User: A tryptophan sits on a strand of this target, a Pseudomonadota mRNA interferase. How does the starting nanobody meet it?

Advisor: Show me the two sequences. Every structure and outcome here is computed, with no experimental measurement behind it.

User: Target: MKRGDIYWLDLDPTLGHEQSGFRPVVIVSATAFNLASKLPVVVPITNGGAFAERLGFAVSLKDAGLKTTGIIRCDQPRTVDIAQRHGKFIEALPESLLDEIMARVSVIFE

Starting nanobody: DVQLVESGGGLVQPGGSLRLSCAASESISSTDWIAWYRQGPGEQRELVAVIMGGIEDIYADSVKGRFTISRDNAKNMVYLLMSNLRPEDTAVYYCNREPGSPWGQGTQVTVSS

In silico complex, binder last:
Amino acid sequence: MKRGDIYWLDLDPTLGHEQSGFRPVVIVSATAFNLASKLPVVVPITNGGAFAERLGFAVSLKDAGLKTTGIIRCDQPRTVDIAQRHGKFIEALPESLLDEIMARVSVIFE
Amino acid sequence: DVQLVESGGGLVQPGGSLRLSCAASESISSTDWIAWYRQGPGEQRELVAVIMGGIEDIYADSVKGRFTISRDNAKNMVYLLMSNLRPEDTAVYYCNREPGSPWGQGTQVTVSS
């Protein structure tokens, strides 16, 4: 489980405004931490179209040439046990996109 | 909001095939993914397959190799081709964009010997 890896998994159970259900997620926690803890921190990807709302923390994957499409919500980090949620690895983000995502995620903690 | 309507369910013998259809009320060309779910009697709704705008589809392990999801943006349709059906595939099948979107009525698939 490396930083920048995309997994599909079920985020449920969830409550309220939490992103729920089966969706892709991006690992944003450090690879060494993920291996040691087995509890990576992820950000969700949301479906575009009728429900998409552009925020300062959103990064679109449209036209990125990846298997995965959608909008990365950098303002919603969550700790998950990917293995126990039976997450499926899809692909790794290119480094330029990962850098962009990390810049946005870090703002939450400043 | 895109409304999705399921059809194509029915009664089929084990080993048989069905093709389910998901008709969208408006264009789905900007929708990143659409998924099929199913709910058996007394069970929770579970993911079956996902079609994304990207290159690969995602399948539940229980249906991999037997089911095929496909998408026709020009016709605003998503399909689920089910082959080698088993009694445990008996369920109401739903298509949806995300779990927070309204669910349709679904289409019943019954696999009975």

Advisor: Numbering each chain sequentially, without an antibody scheme, that tryptophan is target Trp8. Binder Trp33, Val50, Met52 and Ile58 gather around it. Nearby, binder Asp32 hydrogen-bonds to target loops, while binder Glu56 and Glu98 pair with target Lys67 and Arg23, respectively.

User: What about V50A/G53N/R97K? Binder Val50 rests on target Trp8, Gly53 grazes target Thr69, and Arg97 skims the target's Asn47 loop.

Advisor: By the model, it is less likely to bind, and no reliable pose emerges. Alanine may cover Trp8 too thinly, though any of the three could be responsible.

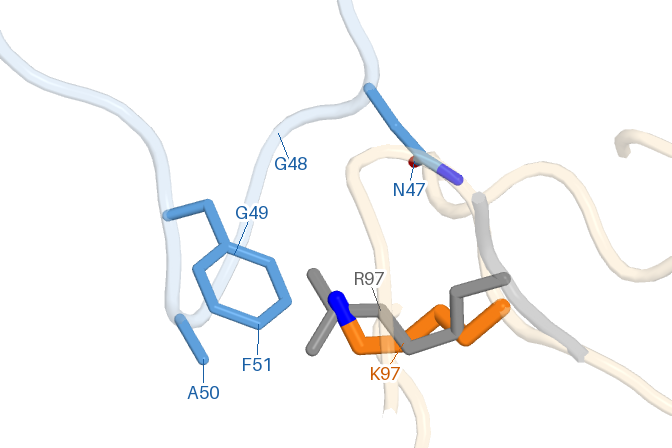
R97K on the earlier pose near target Asn47 and Gly48, with the old side chain gray, the new orange and target residues blue. Dashes in these pictures mark polar contacts in a single prediction; some don't hold up in repeat predictions, and the text doesn't count them.

User: And M52F/E98S? Binder Met52 touches target Trp8; Glu98 binds target Arg23 and the Asn47 backbone.

Advisor: This variant is less likely to bind, by the model, and its placement is uncertain. Serine cannot form the salt bridge, which is one possible cause.

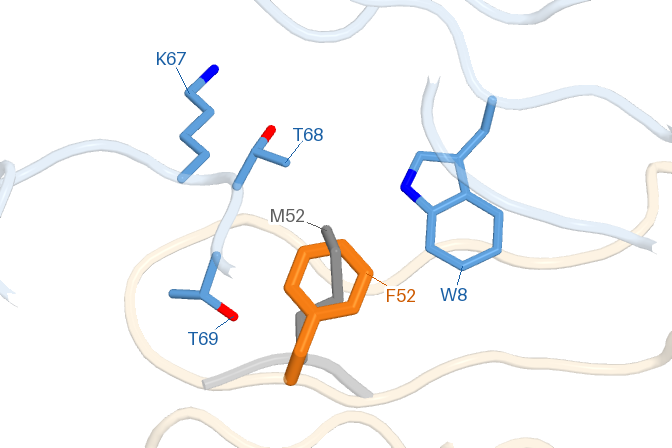
M52F on the earlier pose, beside target Trp8 and Thr68.

User: How does W33Q/I58F fare? Binder Trp33 in CDR1 contacts target Trp8, Arg23, Pro24 and Ile45 through Asn47; Ile58 in CDR2 spans target Trp8 and Ile90.

Advisor: The model rates it less likely to bind and cannot place it firmly. Polar glutamine probably replaces the broad ring poorly.

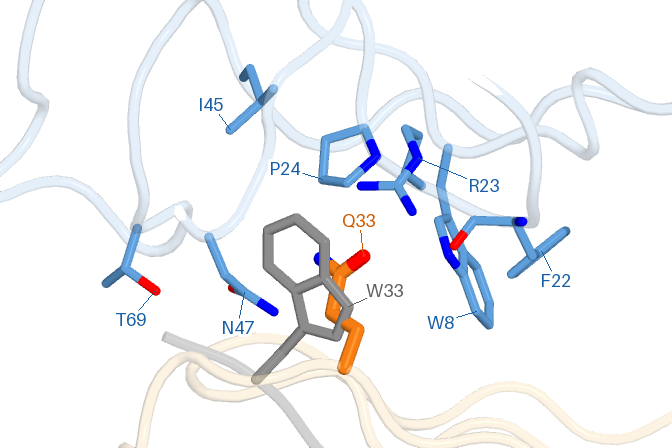
W33Q among target Trp8, Arg23 and Pro24.

User: S30G/I58A changes binder Ser30, which brushes target Gly48 and Gly49, and that same Ile58.

Advisor: Binding is less likely, by the model, with no dependable pose. Alanine may fall short of Trp8 and Ile90, or glycine may loosen CDR1.

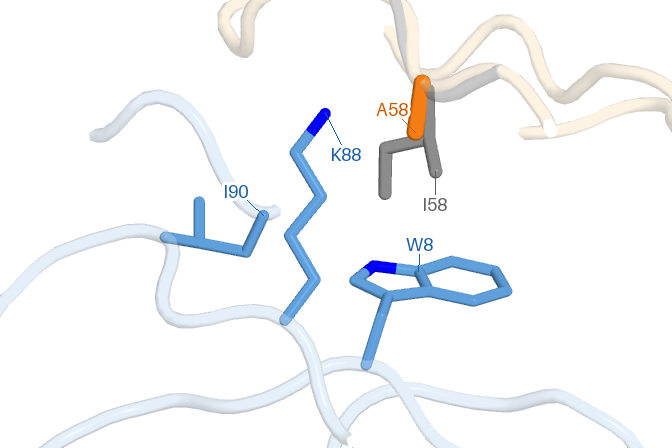
I58A on the earlier pose, near target Trp8 and Ile90.

User: Consider T31P/M52V/S101D. Binder Thr31 grazes target Asn47, Met52 lies on target Trp8, and Ser101 has no lasting contact.

Advisor: It comes out less likely to bind, without a settled position. Proline could distort CDR1, and valine has less reach than methionine.

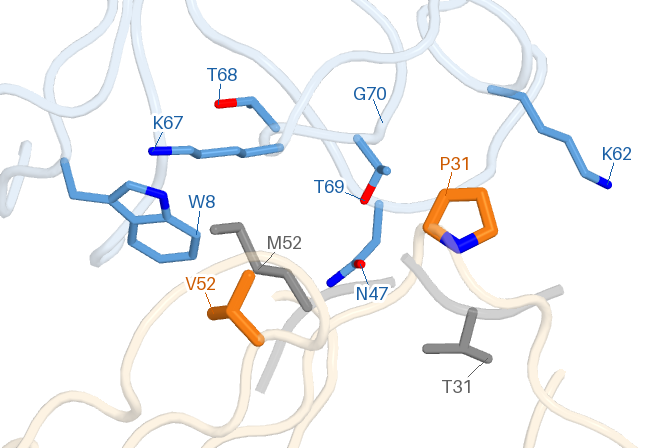
M52V and T31P with target Trp8, Asn47 and Thr69.

User: What of D32N/W33I/I58Y? Besides the two packing residues, it replaces binder Asp32, which hydrogen-bonds to target Asn47, Gly48, Thr69 and Gly70.

Advisor: The model finds it less likely to bind and leaves its geometry unresolved. Asparagine swaps an accepting oxygen for a donor group, perhaps upsetting that network just as the neighboring ring disappears.

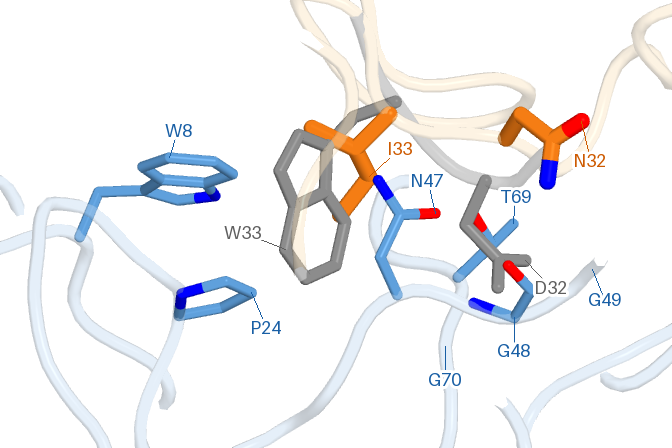
W33I and D32N on the earlier pose, near target Trp8, Asn47 and Thr69.

User: Y59F/E98I alters binder Tyr59, lightly touching target Lys88, and Glu98, the partner of target Arg23.

Advisor: By the model, this pair is less likely to bind, with no trustworthy pose. Isoleucine would leave the arginine without its countercharge, which may account for it.

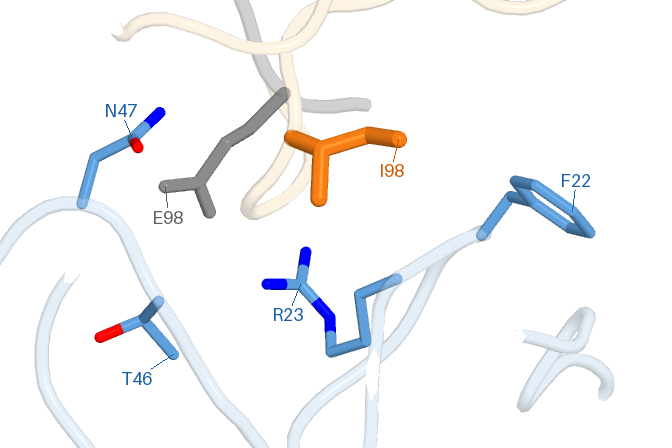
E98I beside target Arg23 and Asn47.

User: And W33H/I58V/R97Y? Binder Trp33 and Ile58 share target Trp8, while Arg97 skirts target Asn47.

Advisor: That is predicted less likely to bind, and its docking is unclear. Histidine is aromatic but small, so together with valine it may underfill the site.

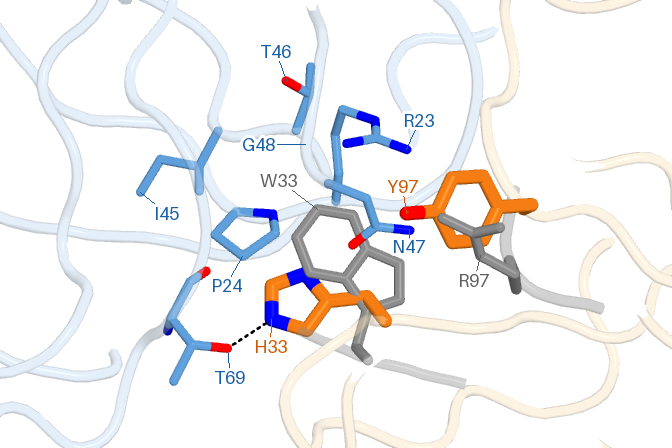
W33H and R97Y near target Arg23, Pro24 and Asn47.

User: E56R/P99R replaces binder Glu56, paired with target Lys67, and Pro99, resting on target Gly21.

Advisor: The model makes it less likely to bind and offers no firm arrangement. Both arginines could meet repulsion, since target Lys67 and Arg23 are positive too.

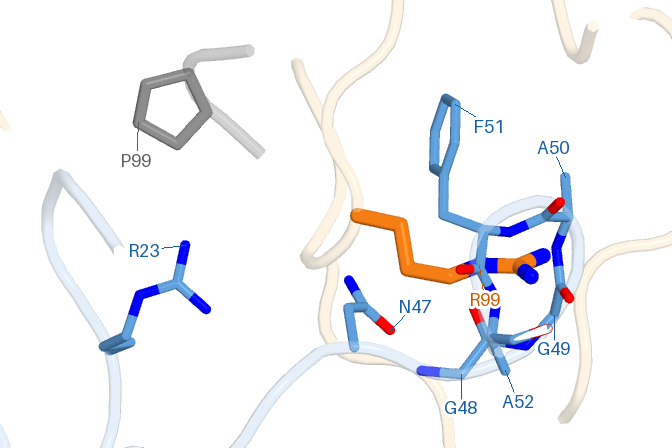
P99R on the earlier pose, near target Arg23 and Asn47.

User: What happens with D32Y/I58Y/R97I? That covers binder Asp32's hydrogen bonds, Ile58's packing and Arg97's faint loop contact.

Advisor: It is less likely to bind, by the model, and lacks a credible pose. Tyrosine may be too bulky where aspartate nestles against target Thr69 and Gly70.

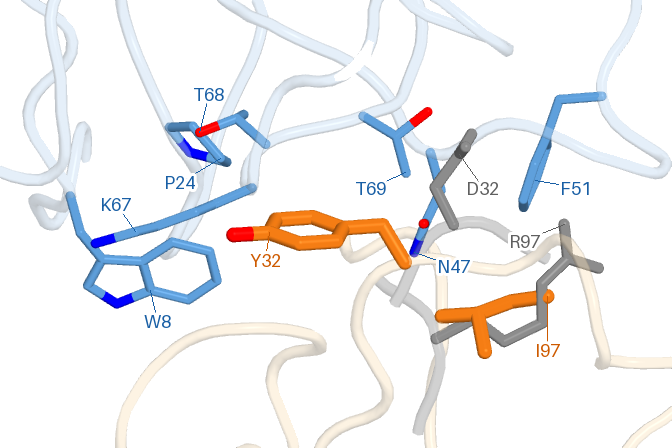
D32Y and R97I with target Asn47 and Thr69.

User: Take T31V/E56F/I58L. Binder Thr31 grazes target Asn47, Glu56 pairs with target Lys67, and Ile58 touches target Trp8 and Ile90.

Advisor: By the model, it is more likely to bind, and becomes the best design so far. Binder Phe56 lies against Lys67 and Ile90, Leu58 keeps Trp8, and Val31 remains peripheral. Binder Met52 gains target Thr68, while Glu98 loses its hydrogen bond to Asn47. A ring covering lysine's hydrocarbon stem plausibly outweighs an exposed salt bridge, though no mutation is isolated.

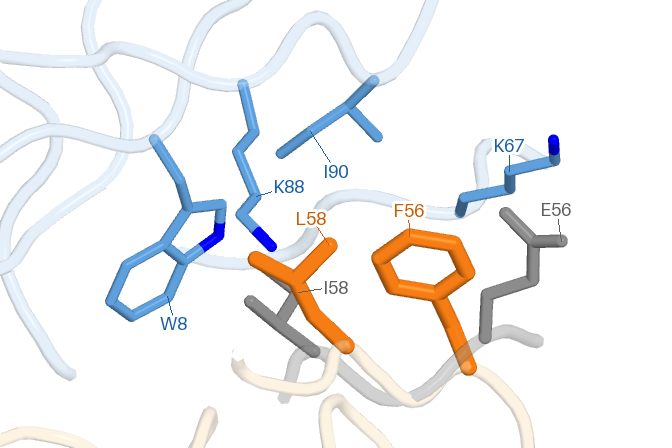
I58L and E56F against target Trp8, Lys67 and Ile90.

User: On that design, what does W33I/G53S do? Binder Trp33 lies between target Trp8 and Asn47; Gly53 just reaches target Thr69.

Advisor: The model judges it far less likely to bind, with no convincing pose. Isoleucine probably cannot span the surface that tryptophan covers.

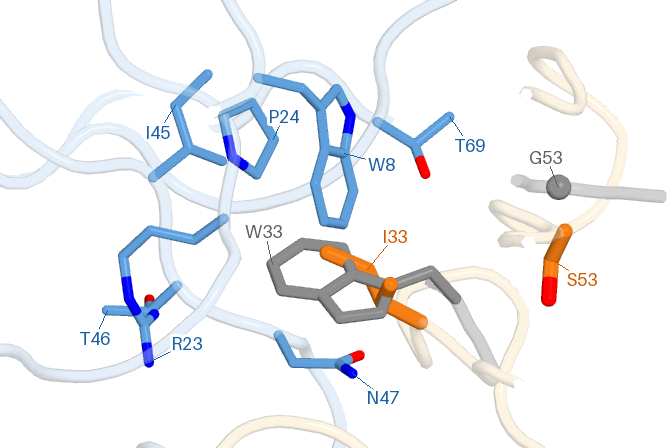
W33I and G53S on the earlier pose, near target Trp8, Pro24 and Thr69.

User: And V31Y/D32L? Binder Val31 brushes target Asn47 and Gly48, beside Asp32's polar network.

Advisor: It is computed as less likely to bind, its position undetermined. Leucine's side chain cannot hydrogen-bond, so target backbone groups may go unsatisfied.

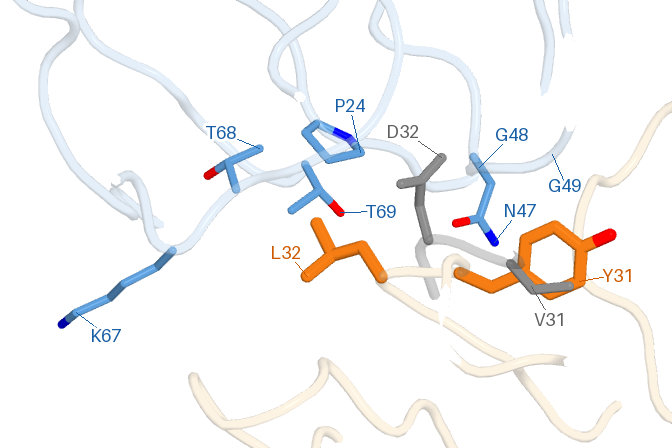
D32L and V31Y near target Asn47, Gly48 and Thr69.

User: D32N/M52K changes that aspartate and binder Met52, now touching target Trp8, Pro24 and Thr68.

Advisor: Binding is far less likely, by the model, and no pose is secure. Lysine would bring charge into a largely nonpolar patch, possibly compounding the altered hydrogen bonding at 32.

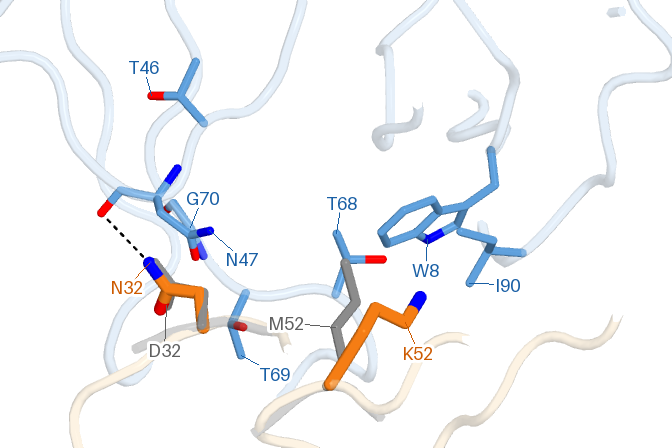
D32N and M52K with target Trp8, Asn47 and Thr69.

User: What about S30N/G54S/I55G? Binder Ser30 skims target Gly48 and Gly49; neither Gly54 nor Ile55 holds a steady contact in this design.

Advisor: The model finds it far more likely to bind, so all three carry forward. Binder Ser54 packs against target Lys67 and hydrogen-bonds to its backbone. Asn30 grazes target Lys62, and Gly55 makes no stable contact. Binder Glu98 gains packing on target Asn47, while Tyr59 loses a backbone hydrogen bond to target Lys88. Serine's new bond may anchor CDR2, with glycine perhaps easing the turn.

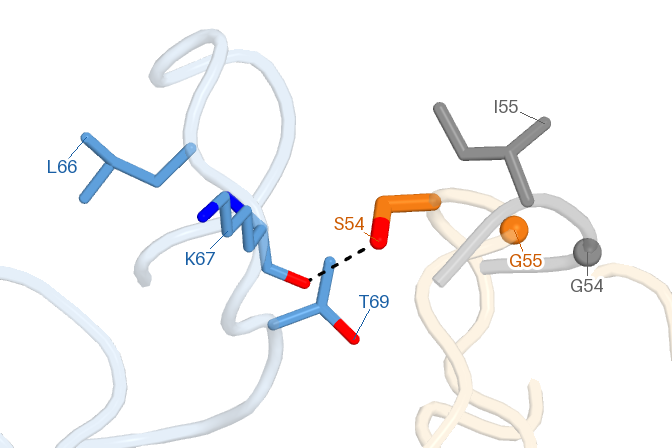
G54S and I55G near target Leu66 and Lys67, with the old binder laid onto the new pose.

User: From there, how does W33I/P99D fare? It replaces binder Trp33, on target Trp8 and Pro24, and Pro99, on target Gly21.

Advisor: It is far less likely to bind, by the model, and cannot be placed with confidence. The missing ring is again a suspect, although losing proline could also relax CDR3.

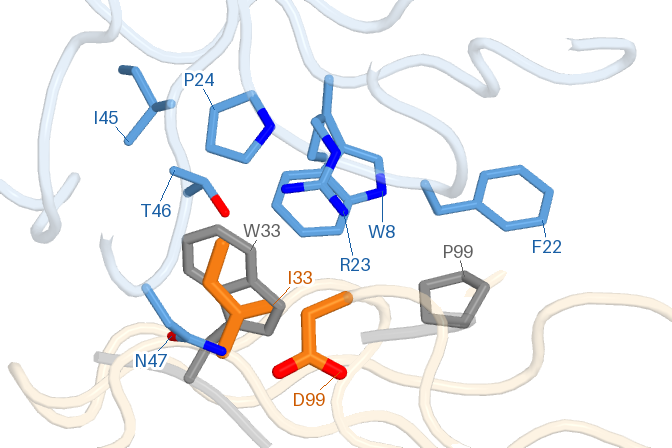
W33I and P99D near target Trp8, Phe22 and Arg23.

User: And M52F/G53S? Binder Met52 contacts target Trp8 and Thr68, and Gly53 sits at the edge of target Thr69.

Advisor: By the model, this is far more likely to bind, making it the best design so far. Binder Phe52 packs against Trp8, Pro24 and Thr68, and Ser53 hydrogen-bonds to Thr69. Binder Arg97 gains a bond to the target's Asn47 backbone, while Leu58 loses contact with target Lys88. The ring likely fills the patch while the hydroxyl secures its rim. Each mutation appeared earlier in a losing variant, perhaps dragged down by E98S or W33I, though the backgrounds also differed.

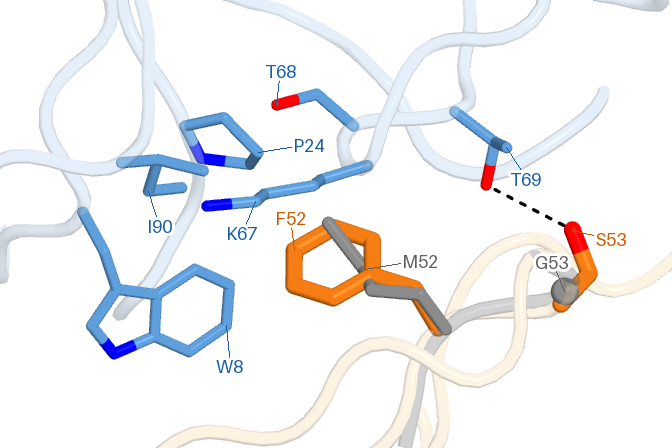
M52F and G53S against target Trp8, Pro24, Thr68 and Thr69.

User: What of W33I/S54D/L58N? Binder Trp33 and Leu58 flank target Trp8, and Ser54 bonds to the backbone of target Lys67.

Advisor: The model rates it far less likely to bind, without a reliable pose, so the previous design stays. Two nonpolar contacts probably weaken, and aspartate lacks serine's donating hydroxyl.

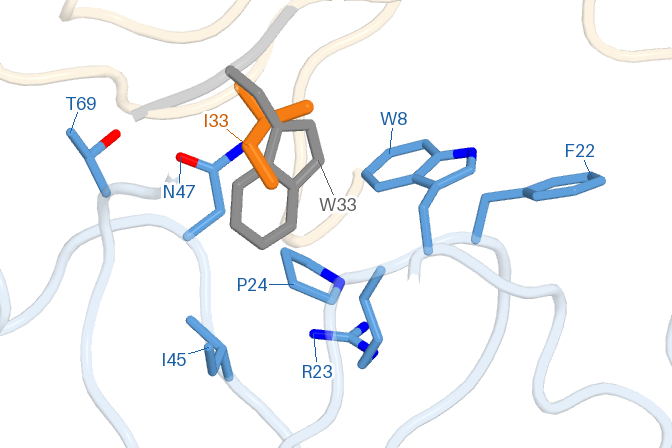
W33I on the earlier pose, among target Trp8, Arg23 and Pro24.

User: Which design is best overall?

Advisor: The one carrying S30N/T31V/M52F/G53S/G54S/I55G/E56F/I58L. It has a confidently predicted interface and, by the model, is far more likely to bind than the start.

Final nanobody: DVQLVESGGGLVQPGGSLRLSCAASESISNVDWIAWYRQGPGEQRELVAVIFSSGFDLYADSVKGRFTISRDNAKNMVYLLMSNLRPEDTAVYYCNREPGSPWGQGTQVTVSS

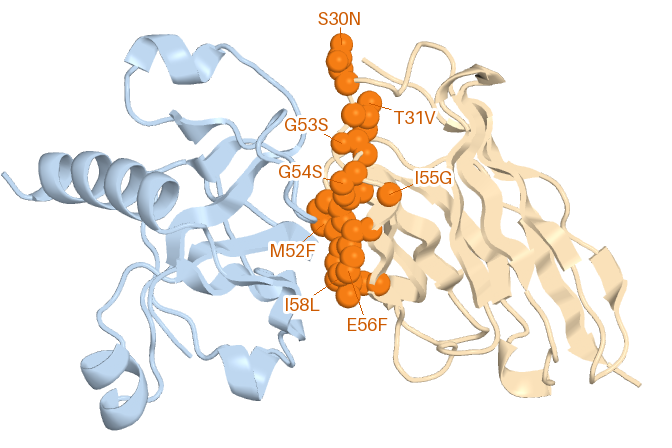
The final complex, target pale blue and binder pale orange, with side chains that differ from the start as orange spheres.

User: So what does this target want from a binder?

Advisor: The predictions favor a nonpolar cluster around target Trp8: binder Trp33, Val50, Phe52 and Leu58, supported by framework Leu47, with Phe56 covering target Lys67 and Ile90. Around it, they favor Asp32 for the target's Asn47 and Thr69 loops, small hydroxyl side chains at binder 53 and 54, and Glu98 opposite target Arg23. Binder Asp61 also pairs with target Lys88, though no variant tests it.

They disfavor shrinking Trp33, replacing Asp32 or Glu98, putting charged or polar groups into the cluster, and facing target Lys67 or Arg23 with positive charge. Every variant combines mutations, so these preferences for individual positions remain inferences.